Q: How does a nanobody grip a site where greasy side chains lie beside a cluster of histidines and an aspartate? The target is the bacterial PTS system glucose-specific EIIA component.

Target sequence: MSETLILKAPVSGVVYPLERVPDPVFAQKLVGDGLSVDPTDSCLRAPCAGEVIHVHPASHALTLRTAEGVEVLMHIGIDTVSMKGAGFTPRVKAGDRVETGAPLIDFDLDAVATQAKSLLTQIIITSL

Starting nanobody: EVQLVESGGGLVQAGGSLRLSCVASGITLEQRAMAWYRQPPGNERDWVATIWEDFLFYADSVKGRFTVSRDNAKNTLYLQMNSLEPEDTATYYCWDGQNKIWGQGTLVTVSS

Predicted starting complex, target first:
């Protein structure tokens, strides 16, 4: 019997179906399955306890791994890699251990809304 | 038109290493989600590894032995395969999920 992983929302907002995200990487689940949130606040927080495995150099995305080995990708916005770190401030680095609710990345919600394709923020289980 | 051309397959003894290449044309690989799959004889294609932006993902069966990477200047995707086992015998394909395009495949045979 598989254990259930419970994830808290990593950002406040409205849940949005992954299939409707305007990026085929997410909509077609090329890197895993999950959901998206249309955020109403500007701090991405840990959805569960775990270790930070990788923070993208542009700070718009990171992966977390739970004690059970489940890997969780969180990606702020769509095409936000093109902002090259503008508007993103990481609060963690690879190797850090975090608890549920710990701040991970502060982002400038207005900058993302105006400069990126979308604010939609993805929470993806990438481990299979 | 998008084309993916794999190379580097061959016969190798168990414990050996091979590096596969996938040269892309018609797309730019930088930041793109690209994957390696393999099809063992008589079986369906199995996911092996994905590279996307700076993120690397691996099937459990290859974790620690295989490394996916790319060279943006050469527009080429790589799969470095170490500590090969007979169970790794398969035709290996690179895949562009956005366009749903496969390469032709390259055969890897691992002998005991």
């Amino acid at each position: 019997m598989s254990e259930t992983l419970i994830l808290k929302a990593p950002v406040s907002g409205v849940v949005y179906p992954l299939e409707r995200v305007p990026d085929p990487v997410f909509a077609q689940k090329l890197v895993g399955d999950g959901l998206s949130v249309d955020p109403t606040d500007s701090c991405l927080r840990a959805p569960c306890a775990g270790e930070v495995i990788h923070v993208h150099p542009a700070s718009h995305a990171l992966t977390l791994r739970t004690a059970e080995g489940v890997e969780v990708l969180m990606h702020i916005g769509i095409d936000t890699v093109s902002m090259k770190g503008a508007g993103f401030t990481p609060r963690v680095k690879a190797g850090d251990r975090v608890e549920t609710g710990a701040p991970l990345i502060d982002f400038d919600l207005d900058a993302v809304a105006t400069q990126a394709k979308s604010l939609l923020t993805q929470i993806i289980i990438t481990s299979l | 038109e998008v084309q993916l051309v794999e190379s580097g397959g061959g016969l190798v003894q168990a414990g050996g290493s091979l590096r596969l290449s996938c040269v892309a044309s018609g797309i730019t690989l930088e930041q793109r989600a690209m994957a390696w799959y393999r099809q063992p004889p008589g079986n369906e294609r199995d996911w092996v590894a994905t590279i996307w932006e700076d993120f690397l993902f691996y099937a459990d069966s290859v974790k620690g032995r295989f490394t996916v990477s790319r060279d943006n200047a050469k527009n080429t995707l790589y799969l470095q395969m170490n500590s090969l086992e007979p169970e790794d015998t398969a035709t290996y394909y690179c895949w562009d999920g956005q366009n749903k395009i496969w390469g032709q495949g390259t055969l890897v045979t691992v002998s005991s």

A: It has to cover nonpolar surface while giving buried polar groups suitable partners. Every structure and binding outcome here comes from computation, not from experiment. Numbering runs sequentially along each chain, without an antibody scheme.

Q: If you tried Trp52Tyr in the binder, what would you anticipate for binding?

A: A predicted improvement, and it is carried forward. The smaller CDR2 ring gives up the target's Leu73 but keeps Val25, Phe26, Val31 and His75, while binder Phe57 reaches target Thr63. Tyrosine may simply fit this patch more comfortably.

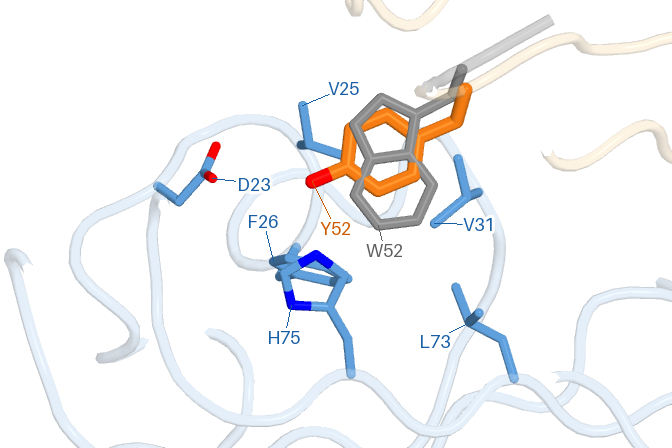
Trp52Tyr, with the old side chain gray, the new one orange, and target residues including Val25, Phe26 and His75 blue. Dashes in these pictures mark polar contacts in a single prediction; the discussion ignores those that don't recur across predictions.

Q: How would Thr50Leu/Gly97Ile change the interaction?

A: It is predicted to strengthen it, and both substitutions are kept. The old residues only graze the target. Now Leu50 in CDR2 meets target Val31, and Ile97 in CDR3 covers target Pro24, Val25 and Leu30. Hydrogen bonds also appear from binder Gln31 to target His56 and binder Tyr52 to target Asp23. Better nonpolar burial is a plausible cause, though neither substitution can claim it alone.

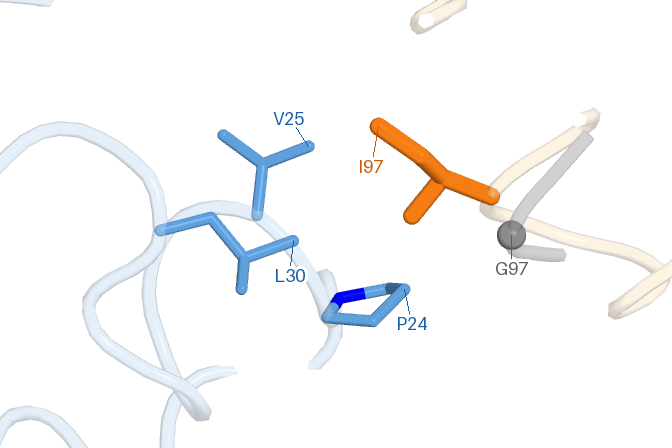
Gly97Ile beside target Pro24, Val25 and Leu30, with the old binder overlaid on the new pose.

Q: Does Leu50Met help or hurt?

A: It hurts badly in the prediction, so leucine stays. Methionine keeps target Val31 and adds Leu30, but binder Tyr52 stops resting against target Asp23. The contacts hardly explain so large a drop; ordering a more flexible side chain may contribute.

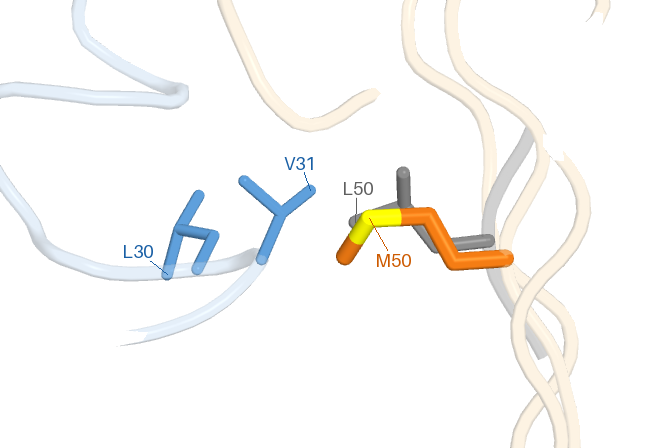
Leu50Met beside target Leu30 and Val31.

Q: Does Asp54Gln/Phe57Arg impair binding?

A: Yes, predicted binding is severely impaired, and the pair is dropped. In CDR2, Asp54 normally hydrogen-bonds to target His54, and Phe57 lies against target Val31 and Thr126. The variant cannot be placed reliably, so a penalty for burying arginine's charge is only a guess.

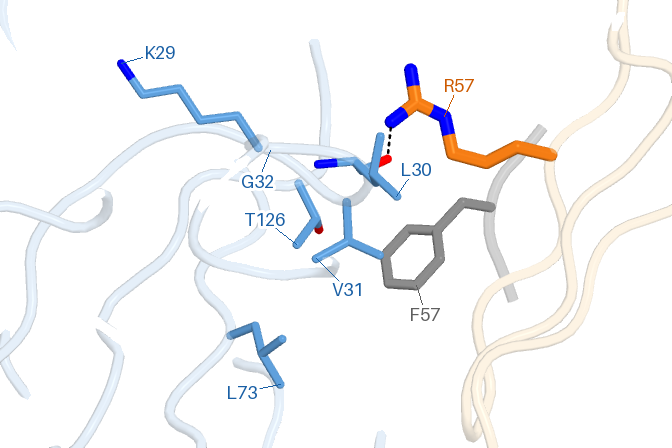
Phe57Arg among target Val31, Leu73 and Thr126.

Q: Following Ile97Phe, how does the binder compare with the running best?

A: It is predicted to bind far worse, so Ile97 remains. The ring retains target Val25 and Leu30 but loses Pro24. A branched side chain seems to match this surface better than a flat one.

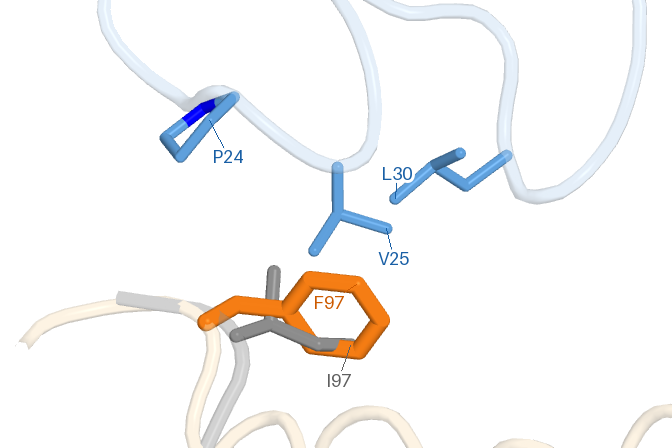
Ile97Phe beside target Pro24, Val25 and Leu30.

Q: Should I expect Gln31Asn/Leu50Thr to leave binding intact, or change it?

A: Expect a large change for the worse; neither is kept. Asn31 in CDR1 loses the hydrogen bond to target His56, Thr50 only brushes target Val31, and binder Ile97 slips off target Pro24 and Val25. This step alone cannot divide the blame.

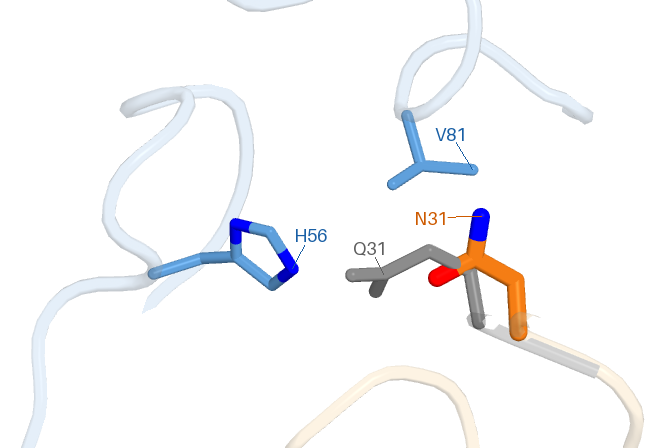
Gln31Asn beside target His56 and Val81.

Q: What would you anticipate from Tyr52Ile/Asp54Asn?

A: A steep predicted decline, so the running best stands. Isoleucine lacks the ring that meets target Val25 and Phe26 and the hydroxyl suited to Asp23, while asparagine removes the charge beside target His54. Either could matter, but there is no trustworthy pose to inspect.

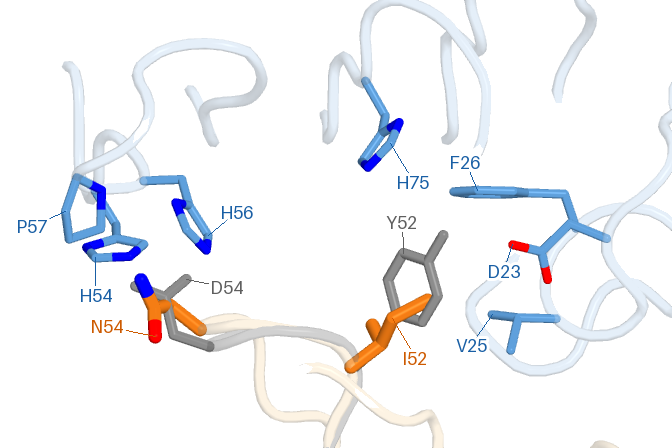
Tyr52Ile/Asp54Asn overlaid on the earlier pose, near target Asp23, Phe26, His54 and His56.

Q: How would Phe55Ile/Phe57Trp change the interaction?

A: It is predicted to weaken it greatly, and both phenylalanines stay. Phe55 in CDR2 ordinarily nestles among target His54, His56, Ala61, Leu62 and Leu73. Shrinking it while enlarging Phe57 may spoil the fit, although the variant's placement is too uncertain to tell.

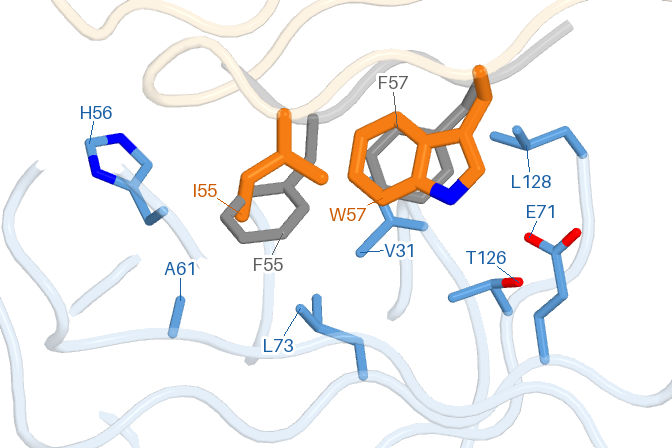
Phe55Ile/Phe57Trp among target Val31, His56, Leu73 and Thr126.

Q: Does Ala33Leu/Asp54Phe help or hurt?

A: It hurts predicted binding greatly and is discarded. Ala33 in CDR1 sits at the edge of target Val25, and Asp54 against target His54 and His56. The added bulk may crowd either spot, and phenylalanine cannot keep aspartate's hydrogen bond, but no dependable pose emerges.

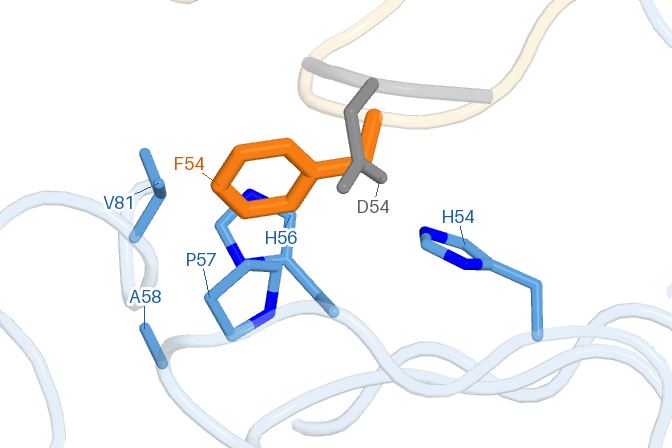
Asp54Phe overlaid on the earlier pose, near target His54, His56 and Pro57.

Q: Does Ala33Gly/Gln98Tyr impair binding?

A: No, it improves predicted binding and becomes the running best. Gln98 in CDR3 has no stable contact, whereas Tyr98 lies against target Asp23 and Pro24 and hydrogen-bonds to that aspartate. Gly33, like alanine, only skims target Val25, and binder Leu50 gains target Leu30. Tyrosine makes the more visible change, but glycine may contribute too.

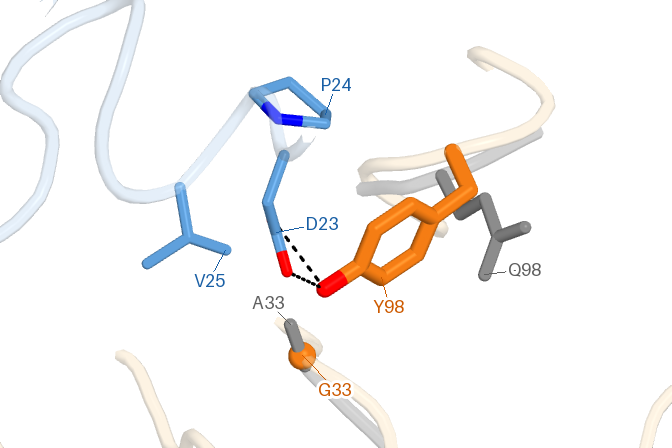
Ala33Gly/Gln98Tyr beside target Asp23, Pro24 and Val25.

Q: Following Gln31Phe/Asp54Ser, how does the binder compare with the running best?

A: It is predicted to bind worse and is set aside. Phe31 keeps target Val81 but loses the His56 hydrogen bond. Ser54 still bonds to target His54 but no longer fits snugly against it or His56, suggesting that the bond alone may be insufficient.

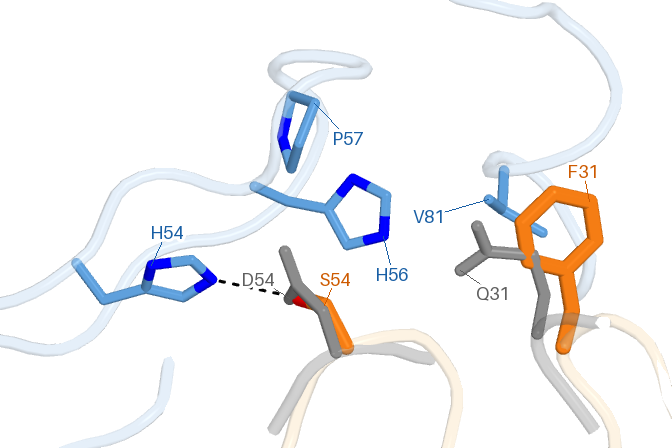
Gln31Phe/Asp54Ser near target His54, His56 and Val81.

Q: Should I expect Phe55Leu/Ile97Glu to leave binding intact, or change it?

A: Expect a change for the worse, so neither carries forward. Leu55 keeps only target Leu73 from the ring's pocket. Glu97 gains a hydrogen bond to target Gln28 but loses Val25 and puts charge against nonpolar surface, probably a poor trade.

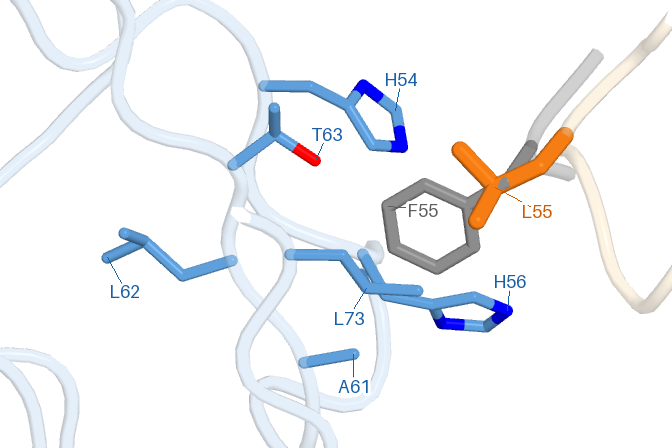
Phe55Leu among target His54, His56, Ala61 and Leu73.

Q: If you tried Leu50Ile/Phe57Ile, what would you anticipate?

A: A predicted decline, leaving the running best unchanged. Ile50 holds target Leu30 but loses Val31, while Ile57 keeps the ring's partners, target Val31 and Thr126. Binder Tyr52 and Glu53 also lose packing, so shape appears to matter beyond greasiness.

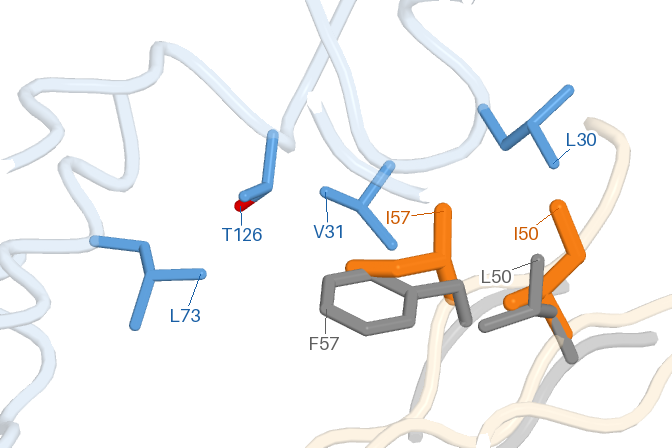
Leu50Ile/Phe57Ile near target Leu30, Val31 and Thr126.

Q: How would Asp54Val/Tyr98Phe change the interaction?

A: It would weaken it sharply, as modelled, and is not kept. Val54 adds contact with target Pro57 but cannot hydrogen-bond to His54. Phe98 keeps target Pro24 but loses Asp23 entirely. Extra nonpolar contact apparently fails to replace those polar partnerships.

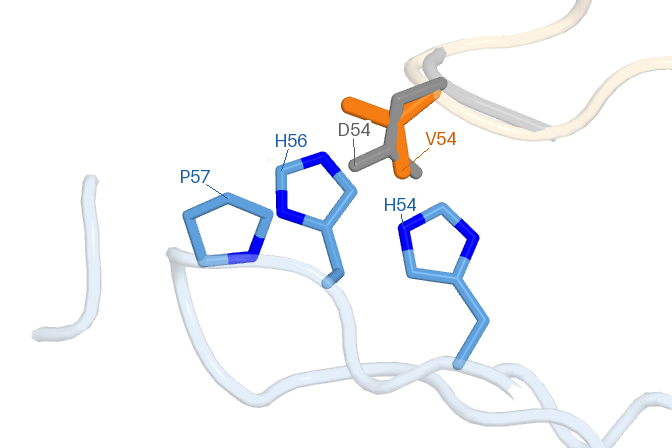
Asp54Val beside target His54, His56 and Pro57.

Q: Does Gly33Arg help or hurt?

A: It hurts predicted binding severely, so glycine stays. Arginine forms salt bridges with target Asp23 and Asp79, but binder Tyr98 leaves Asp23 and bonds to target Lys117 instead. Displacing tyrosine and stripping water from the charges may cost more than the bridges return.

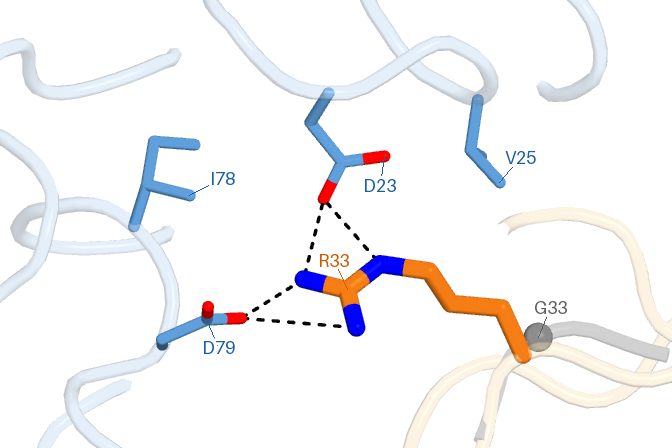
Gly33Arg near target Asp23, Val25 and Asp79.

Q: Does Phe57Met impair binding?

A: Yes, predicted binding is greatly impaired, and Phe57 is retained. Methionine still touches target Val31 and Thr126, yet binder Leu50, Tyr52 and Glu53 lose packing against target Val31, Asp23 and His60, respectively. The rigid ring may brace the rest of CDR2.

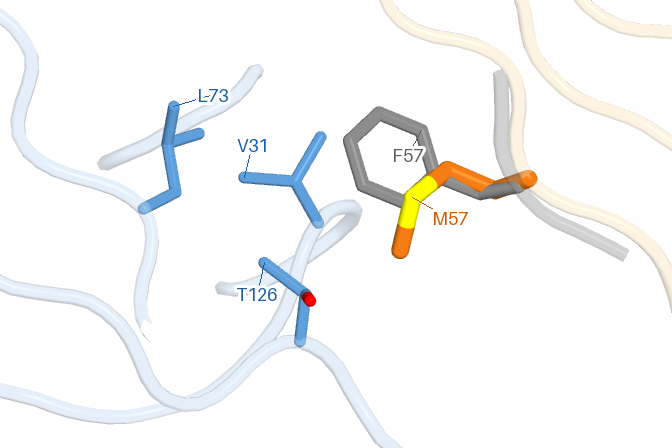
Phe57Met beside target Val31, Leu73 and Thr126.

Q: Following Gln31Asn/Leu56Thr, how does the binder compare with the running best?

A: It is predicted to bind comparably and is not adopted. Asn31 keeps target Val81 without the His56 hydrogen bond, and neither residue at CDR2 position 56 engages the target consistently.

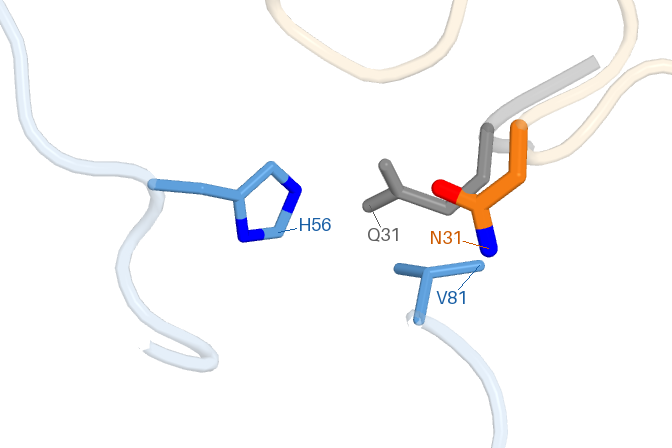
Gln31Asn near target His56 and Val81.

Q: Should I expect Gln31Asn alone to leave binding intact, or change it?

A: Expect it to stay about intact, with Gln31 retained. The bond to target His56 disappears again, as does binder Glu53's packing against target His60, so both seem dispensable. This points to Leu50Thr as the likelier cause of the earlier Gln31Asn/Leu50Thr decline, although the surrounding sequence differs.

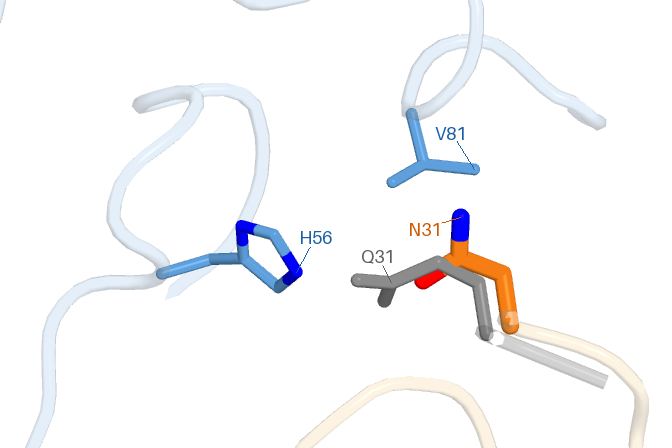
Gln31Asn with target His56 and Val81.

Q: Which design comes out best overall?

A: The one carrying Ala33Gly/Thr50Leu/Trp52Tyr/Gly97Ile/Gln98Tyr. It is predicted to bind far better than the start, with a confidently modelled interface.

Its sequence: EVQLVESGGGLVQAGGSLRLSCVASGITLEQRGMAWYRQPPGNERDWVALIYEDFLFYADSVKGRFTVSRDNAKNTLYLQMNSLEPEDTATYYCWDIYNKIWGQGTLVTVSS

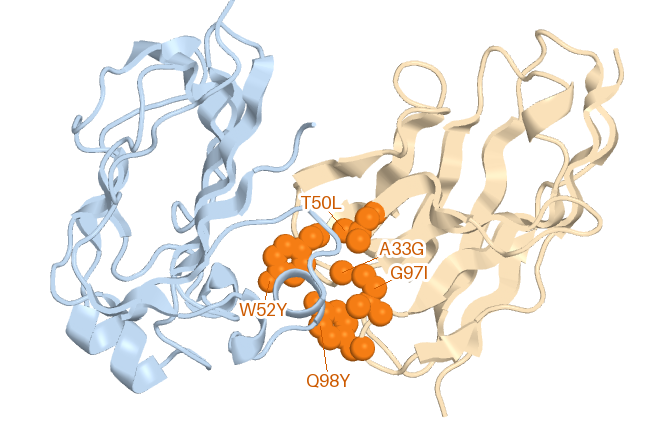
The whole final complex, with the target pale blue, the binder pale orange, and side chains that differ from the start as orange spheres.

Q: What does this target want from a binder?

A: The predictions favor closely fitted aliphatic side chains, binder Leu50 and Ile97, over the target's Pro24, Val25, Leu30 and Val31. They favor tyrosines at binder positions 52 and 98, whose rings cover nonpolar surface while they hydrogen-bond to target Asp23. Binder Phe57 appears to support CDR2, and Phe55 and Asp54 suit the region around target His54 and His56, though those two change only in paired substitutions. Binder Glu53 bonds to target His60 and His75 but is never varied.

Binder position 33 seems best kept small, while 31 tolerates asparagine and 56 threonine. The predictions disfavor methionine at 50 or 57, phenylalanine at 97 and arginine at 33, even where the replacement preserves contacts or adds new ones.